The nanobody in this post covers a largely hydrophobic stretch of a PilT domain-containing protein from Gammaproteobacteria, where strands and loops run alongside helices. Computed interface scores stand in for experiments behind every statement about binding here, and the structures are computed too.

Target sequence: MELLDDPTSEIYFSLASLWEIAIKSSLGKPDFDIDVEALEQGLIQVGCRMLAIELPHILKQAQYPFIHRDPFDRLLMAQAEVENVFFMTADTMILKYQKPYIIDVRSYKN

Starting nanobody: QVQLVESGGGSVQAGGSLRLSCAASGSISSFFVVGWYRQAPGKQRELVAAIASDGSTNYADFVKGRFTISRDNAKNTVYLQMNSLKPEDTAVYYCKAARGGGFVPVGVSGYWGQGTQVTVSS

Predicted complex (target, then binder):
Amino acid sequence: MELLDDPTSEIYFSLASLWEIAIKSSLGKPDFDIDVEALEQGLIQVGCRMLAIELPHILKQAQYPFIHRDPFDRLLMAQAEVENVFFMTADTMILKYQKPYIIDVRSYKN
Amino acid sequence: QVQLVESGGGSVQAGGSLRLSCAASGSISSFFVVGWYRQAPGKQRELVAAIASDGSTNYADFVKGRFTISRDNAKNTVYLQMNSLKPEDTAVYYCKAARGGGFVPVGVSGYWGQGTQVTVSS
Repeated sequence: MELLDDPTSEIYFSLASLWEIAIKSSLGKPDFDIDVEALEQGLIQVGCRMLAIELPHILKQAQYPFIHRDPFDRLLMAQAEVENVFFMTADTMILKYQKPYIIDVRSYKN
Repeated sequence: QVQLVESGGGSVQAGGSLRLSCAASGSISSFFVVGWYRQAPGKQRELVAAIASDGSTNYADFVKGRFTISRDNAKNTVYLQMNSLKPEDTAVYYCKAARGGGFVPVGVSGYWGQGTQVTVSS
């Protein structure tokens, strides 16, 4: 049953990120009209996996101090912490939390 | 196929030092980030320190300057130098390496090692 030769790094996207994009699209801005269902399908096609929102994520984010009031940012960080994944971002507001699992994508030299 | 092998664990008295090593079967420089995690009995696994491919480092708050993560690309190894060890540092320590990239807010899981036991007696 073991057919995997070498598991590659798994890349996740959060349902919380899709939720935030859907909200921004619903605000009616002409340059922000994203089909969230198509985006999800495209991410799956390139090999990303969706990270669903679970109760431990919700409970964890509630423990964070209120440095940043954006509920989506808090939830994304909580998911990364609970699921033991690195959270890669260029968002300077998220980087201000200074959590060890929050990694600045500009630190990557491909 | 990538394999990570941790070593350097053992028993020390409080105040002592240990250096953990994480040796990779593939090129360690091909990973965006390498991190050390730990898991004490009955507790959830937690990130201790991480080093990115540009050499930048991140540490958990409980480290308080006691640990240093470093990378030696020639030896294909990432180290965790642990000084001023306390009994609460007792745990299995795991190495994790992940590939990743881009500017989107994404999570990246990666390859885990088998772990190395660290025991700090008072």

Numbering runs sequentially along each chain, with no antibody scheme. Every swap is in the binder, and each round builds on the best design so far.

## Round 1: positions 32 and 108

What follows from p.Phe32Leu with p.Val108Gly? Phe32, in CDR1, lies against target Met88, Ile103, Val105, Ser107 and Tyr108. Val108, in CDR3, touches target Met88 and makes a backbone hydrogen bond with target Phe86.

Prediction: The pair is inferior by the score, with no reliable pose. Both swaps shrink hydrophobic side chains, so either could be responsible.

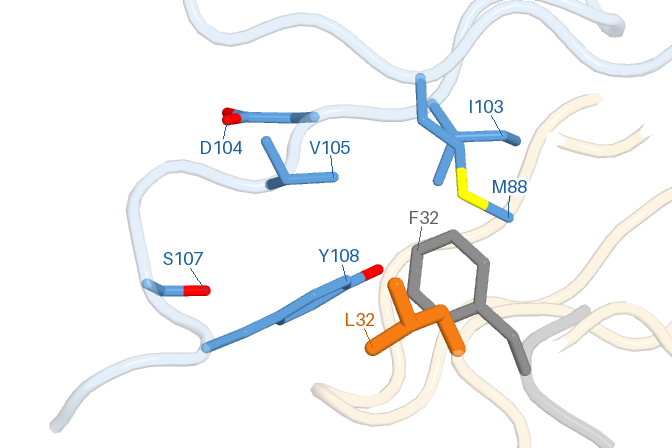
Close-up of p.Phe32Leu near target Met88, Ile103 and Tyr108, with the old side chain gray, the new one orange and the target blue. Only one of the repeated predictions is pictured each time, with dashes for its possible hydrogen bonds; the text follows the consensus of the predictions, so the two can differ.

## Round 2: position 107

How does p.Gly107Phe fare? This CDR3 glycine offers only a backbone hydrogen bond to target Tyr12.

Prediction: It is predicted to bind far better and becomes the best design so far. The bond stays, and the ring meets target Tyr12, Ser14, Leu51, Leu76, Gln79, Ala80, Val85 and Phe87. It apparently fills a mostly hydrophobic pocket that glycine leaves empty.

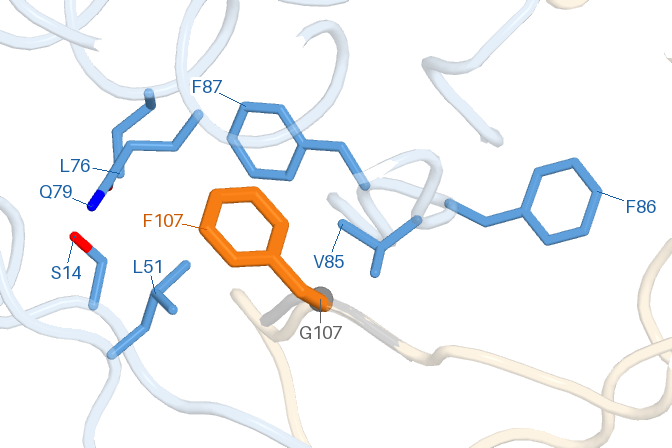
p.Gly107Phe with target Leu51, Leu76, Val85 and Phe87.

## Round 3: positions 108 and 111

What about p.Val108Pro with p.Tyr111Phe? Val108 now rests on target Ile11, Phe86 and Met88, while Tyr111, also in CDR3, touches target Ser9.

Prediction: This design is far inferior by the score, and its placement is uncertain. Proline lacks a backbone NH and could disrupt pairing with target Phe86, though the lost tyrosine hydroxyl may also matter.

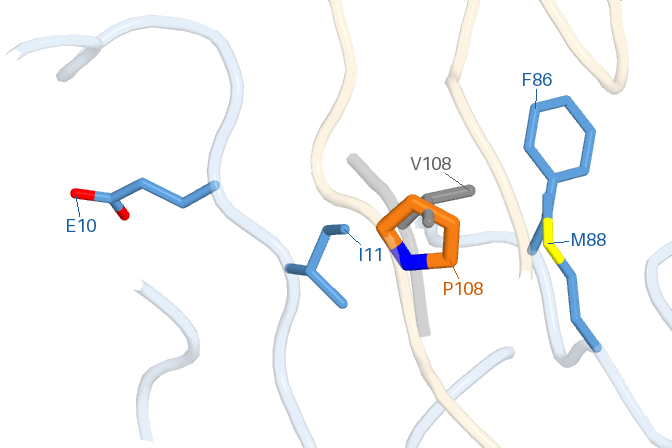
p.Val108Pro beside target Ile11, Phe86 and Met88.

## Round 4: positions 101 and 107

Where do p.Gly101Asp and p.Phe107Gly lead? Gly101, in CDR3, grazes target Ile11, and Phe107 occupies the pocket.

Prediction: Much worse binding is predicted, without a dependable pose. Emptying the pocket is a plausible cause, but a new charge near an isoleucine could contribute.

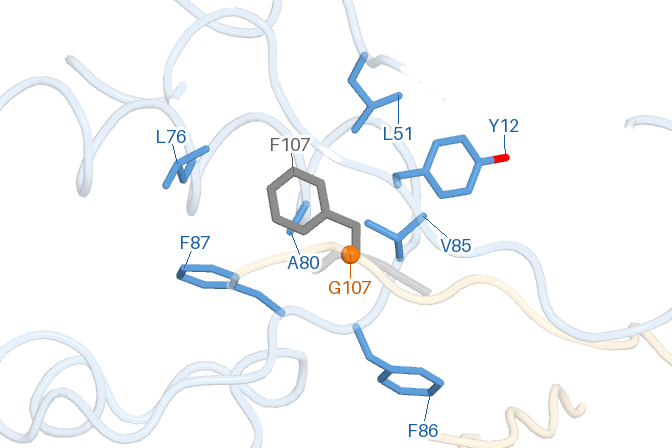
p.Phe107Gly amid target Tyr12, Leu76 and Phe87.

## Round 5: positions 106 and 109

What do p.Val106Thr and p.Ser109Leu do in CDR3? Val106 touches target Ile11 and Met88, pairing backbones with the latter. Ser109 hydrogen-bonds to target Glu10 through both backbone and side chain.

Prediction: The design is predicted to bind worse. Both backbone bonds survive, but Thr106 loses its packing against target Met88, and Leu109 leans on target Glu10 without serine's extra bond. Either loss might explain the drop.

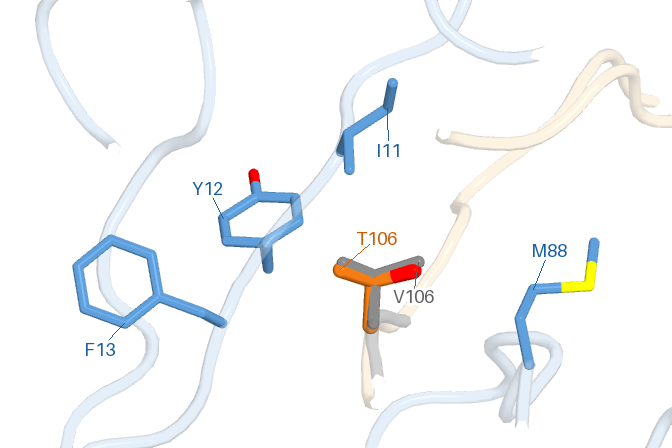
p.Val106Thr near target Ile11 and Met88.

## Round 6: positions 59 and 108

How does the interface respond to p.Tyr59Gln and p.Val108Tyr? Tyr59, in CDR2, only brushes target Gln98 and Pro100, whereas Val108 sits against target Ile11, Phe86 and Met88.

Prediction: By the score it is far inferior, and no convincing pose emerges. Tyrosine may be too bulky for valine's place, although that swap is not tested alone.

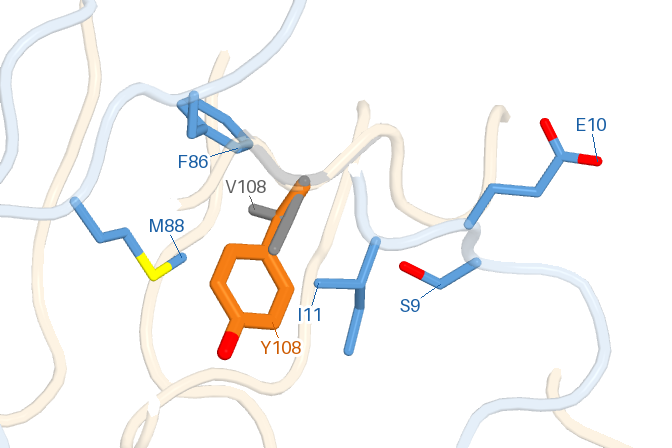
p.Val108Tyr with target Ile11, Phe86 and Met88.

## Round 7: positions 107 and 111

What happens with p.Phe107Glu and p.Tyr111Glu? The two rings contact the target's pocket and its Ser9, respectively.

Prediction: Binding is expected to be far worse, and the pose is unresolved. Burying a charge among hydrophobic residues is usually costly, and the second glutamate may be repelled by nearby target Glu10.

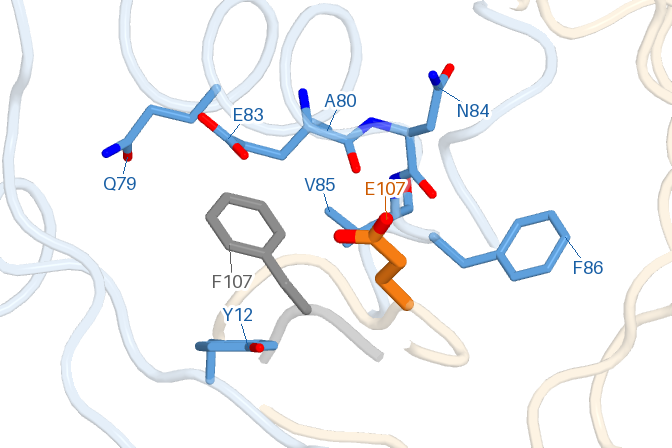
p.Phe107Glu laid onto the earlier design's pose, near target Tyr12, Gln79 and Val85.

## Round 8: positions 96 and 107

What comes of p.Lys96Asp with p.Phe107Met? Lys96, at the base of CDR3, hydrogen-bonds to the backbone of target Asn84 and touches target Phe86. Phe107 fills the pocket.

Prediction: The result is far inferior by the score, with no trustworthy pose. Aspartate cannot replace lysine as a hydrogen-bond donor, so this says little about methionine on its own.

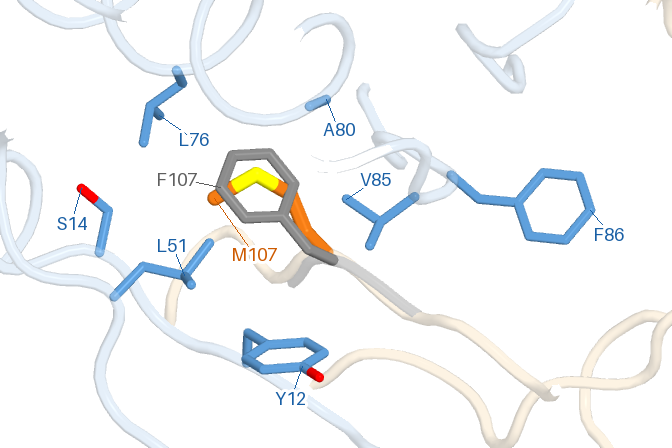
p.Phe107Met among target Tyr12, Leu51 and Leu76.

## Round 9: position 106

What does one extra carbon do in p.Val106Ile? Val106 nestles against target Ile11 and Met88.

Prediction: This variant is predicted to bind far worse. The backbone bond to target Met88 remains, but both packing contacts go, and binder Val104 loses target Met88 too. With round 5, this suggests a closely fitted site where hydrophobicity alone is not enough.

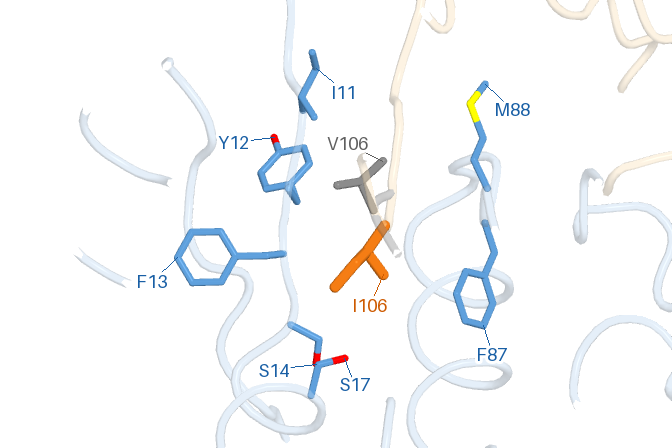
p.Val106Ile beside target Ile11, Phe13 and Met88.

## Round 10: position 33

And p.Val33Leu, in CDR1? The valine touches target Phe86 and Ile103.

Prediction: The score is about level, and valine stays. Leucine reaches the same two residues, so it seems to do the same job. A few new hydrogen bonds elsewhere bring no net gain.

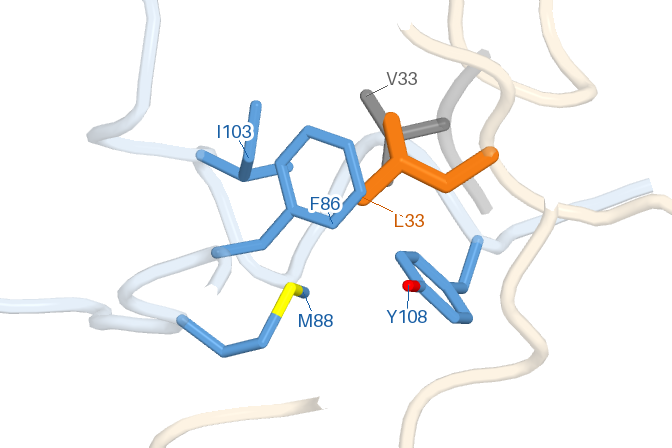
p.Val33Leu with target Phe86 and Ile103.

## Round 11: positions 96 and 108

How do p.Lys96Asn and p.Val108Met play out? Lys96 reaches target Asn84 and Phe86, and Val108 touches target Ile11, Phe86 and Met88.

Prediction: Far worse binding is predicted. The shorter Asn96 loses the hydrogen bond to target Asn84. Met108 holds its backbone bond but packs only against target Met88. The two effects cannot be separated.

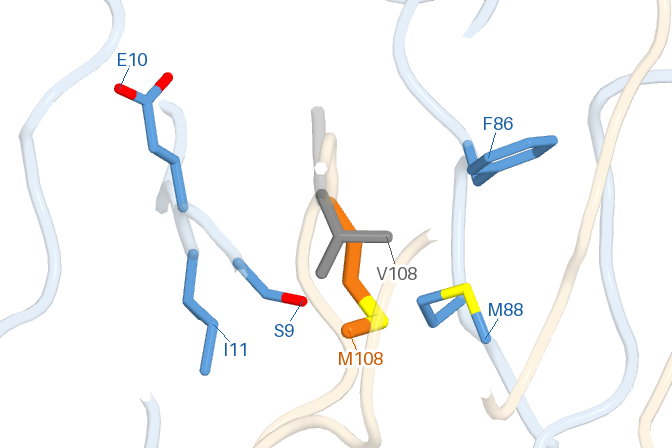
p.Val108Met near target Ile11, Phe86 and Met88.

## Round 12: position 108

What does p.Val108Gly do alone? It removes the side chain touching target Ile11, Phe86 and Met88.

Prediction: The swap is far inferior by the score. The backbone bond to target Phe86 persists, but the packing vanishes, and binder Phe103 and Val104 lose contacts as well. Valine probably helps seat the surrounding loop.

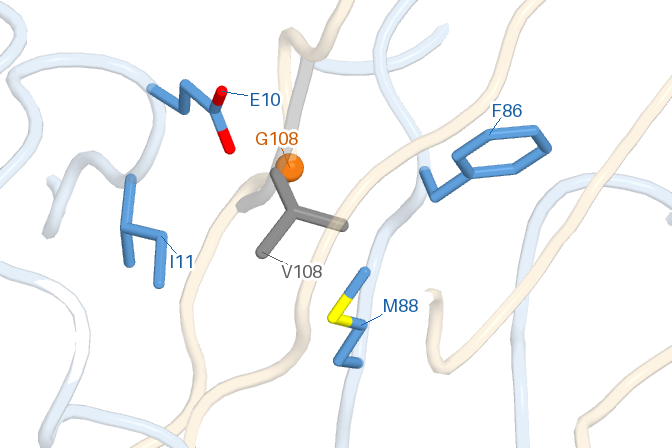
p.Val108Gly alongside target Ile11, Phe86 and Met88.

## Round 13: positions 52 and 109

What is the effect of p.Ala52Leu with p.Ser109Asn? Ala52, in CDR2, scarcely reaches target Ser107, and Ser109 hydrogen-bonds to target Glu10.

Prediction: The pair is superior by the score and becomes the best design so far. Leu52 reaches target Ile103. Asn109 keeps the backbone bond, gives up the side-chain one and touches target Val85. Added packing may explain the gain, though neither swap can claim it alone.

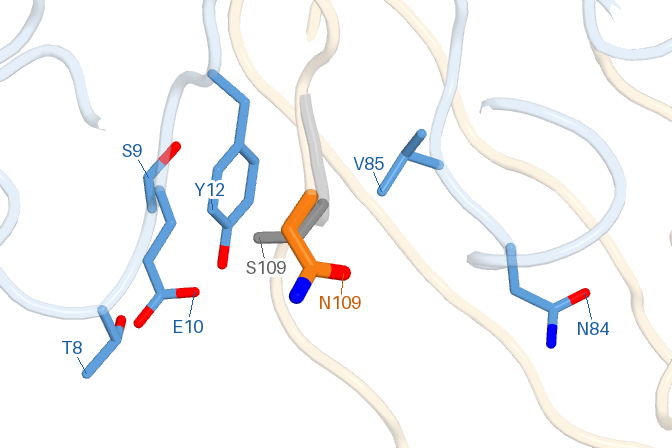
p.Ser109Asn with target Glu10, Tyr12 and Val85.

## Round 14: position 108

How does p.Val108Gly behave in this new background? Here Val108 packs against target Met88 and pairs backbones with target Phe86.

Prediction: It is predicted to bind far worse. Only its backbone bond remains, and binder Val104 again loses target Met88 and Thr89. New polar contacts to target Glu10 do not appear to make up for lost packing.

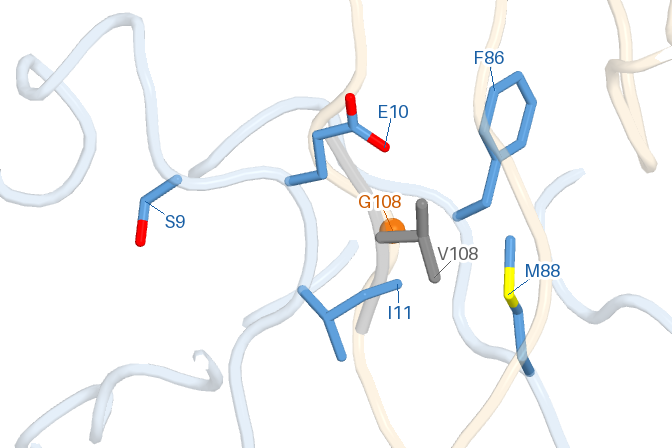
p.Val108Gly near target Glu10, Phe86 and Met88.

## Round 15: position 107

What about p.Phe107Gly by itself? The ring still sits among target Tyr12, Leu76, Phe87 and their neighbors.

Prediction: The score marks it as far inferior, and the binder has no settled pose. This mirrors round 2 and supports the inference that filling the pocket anchors the loop.

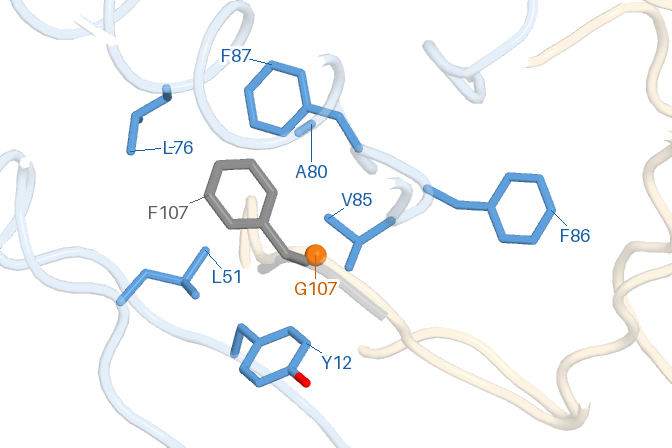
p.Phe107Gly with target Leu51, Leu76 and Phe87.

## Round 16: positions 56 and 107

What results from p.Ser56Asp and p.Phe107Ser? Ser56, in CDR2, has no consistent contact with the target, while Phe107 is in the pocket.

Prediction: The design is expected to bind much worse. Asp56 just skims target Ser107. The binder's new Ser107 keeps the backbone bond to target Tyr12 but none of the pocket packing, the likelier source of the loss.

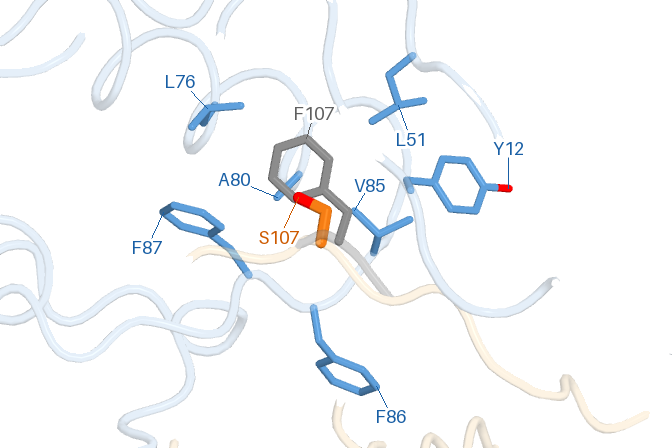
p.Phe107Ser amid target Tyr12, Leu76 and Val85.

## Round 17: positions 32 and 108

How do two conservative swaps, p.Phe32Tyr and p.Val108Ile, compare? Phe32 touches target Met88, Ile103, Val105 and Tyr108, and Val108 packs against target Met88.

Prediction: Together they are inferior by the score. Tyr32 loses target Val105, while Ile108 adds packing with target Phe86. A salt bridge from binder Arg99 to target Asp6 also disappears. These mixed changes point to no clear cause.

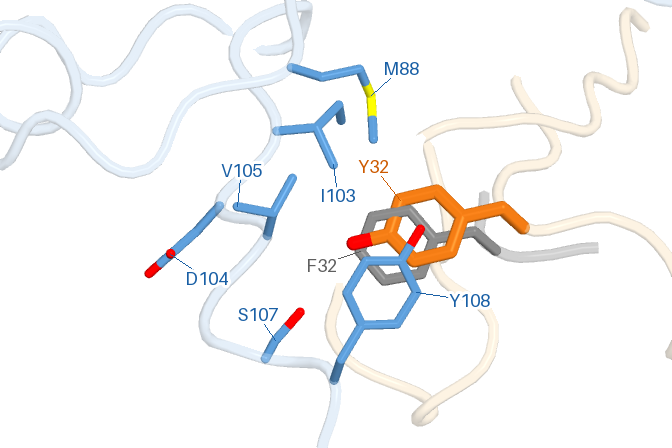
p.Phe32Tyr near target Met88, Ile103 and Val105.

## Round 18: positions 101 and 105

What do p.Gly101Ser and p.Pro105His change in CDR3? Gly101 lightly touches target Glu2, Leu3 and Ile11, and Pro105 grazes target Phe13, Ser17, Phe87 and Met88.

Prediction: Better binding is predicted, making this the best design so far. Ser101 settles against target Ile11. His105 packs with target Phe87 and hydrogen-bonds to target Thr89 and the backbone of Met88. Replacing proline frees a backbone NH, which may extend the pairing, but the credit belongs to the swaps jointly.

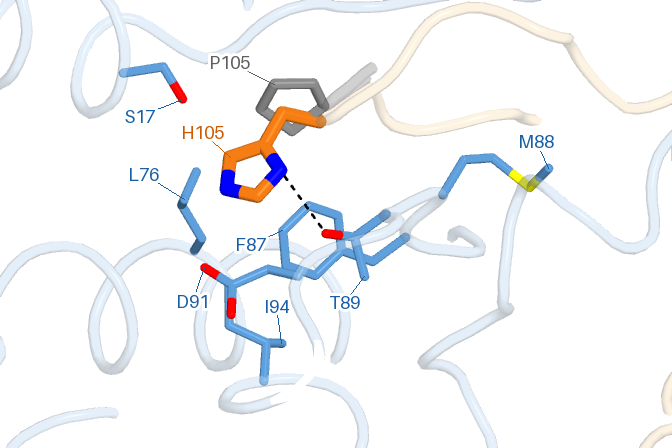
p.Pro105His with target Phe87, Met88 and Thr89.

## Round 19: position 107

What does p.Phe107Leu do? Phenylalanine spans the pocket, from target Tyr12, Ser14 and Leu51 to Val85 and Phe87.

Prediction: The two score about the same, so phenylalanine stays. Leucine no longer packs against target Tyr12, Ser14 or Leu51, but keeps the backbone bond and touches target Leu76, Gln79, Ala80, Val85 and Phe87. Filling this part of the pocket seems sufficient, even without an aromatic ring.

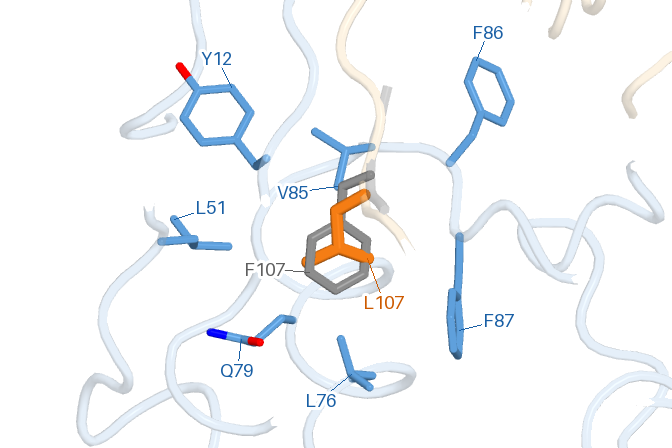
p.Phe107Leu among target Leu76, Gln79, Val85 and Phe87.

## What this target wants

The overall best is the round 18 design, carrying p.Ala52Leu, p.Gly101Ser, p.Pro105His, p.Gly107Phe and p.Ser109Asn. It is predicted to bind far better than the starting nanobody, with a confidently modelled interface.

Final nanobody: QVQLVESGGGSVQAGGSLRLSCAASGSISSFFVVGWYRQAPGKQRELVAAILSDGSTNYADFVKGRFTISRDNAKNTVYLQMNSLKPEDTAVYYCKAARGSGFVHVFVNGYWGQGTQVTVSS

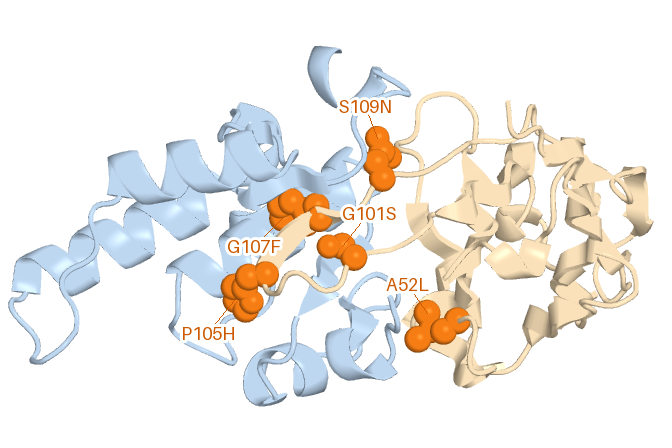
The whole final complex, target pale blue and binder pale orange, with side chains that differ from the start as orange spheres.

The predictions favor a CDR3 whose residues 105 to 109 pair backbones with target Glu10, Tyr12, Phe86 and Met88. Binder position 107 needs a sizeable hydrophobic side chain, phenylalanine or leucine, for the pocket around target Leu76, Val85 and Phe87. On either side, valine does best at 106 and 108, against target Ile11, Phe86 and Met88.

Around that core, the predictions favor Leu52 with Asn109 and Ser101 with His105, each tested only as a pair. Binder Phe32 on the patch around target Ile103 and Lys96 reaching target Asn84 look worth keeping, though neither is changed alone. Position 33 accepts valine or leucine.

The clearest things to avoid are glycine at 107 or 108 and isoleucine at 106. Paired swaps also caution against polar or charged residues at 107, and proline or larger side chains at 108. In these models, backbone hydrogen bonds often survive in much poorer designs, so the side chains along them have to fit as well.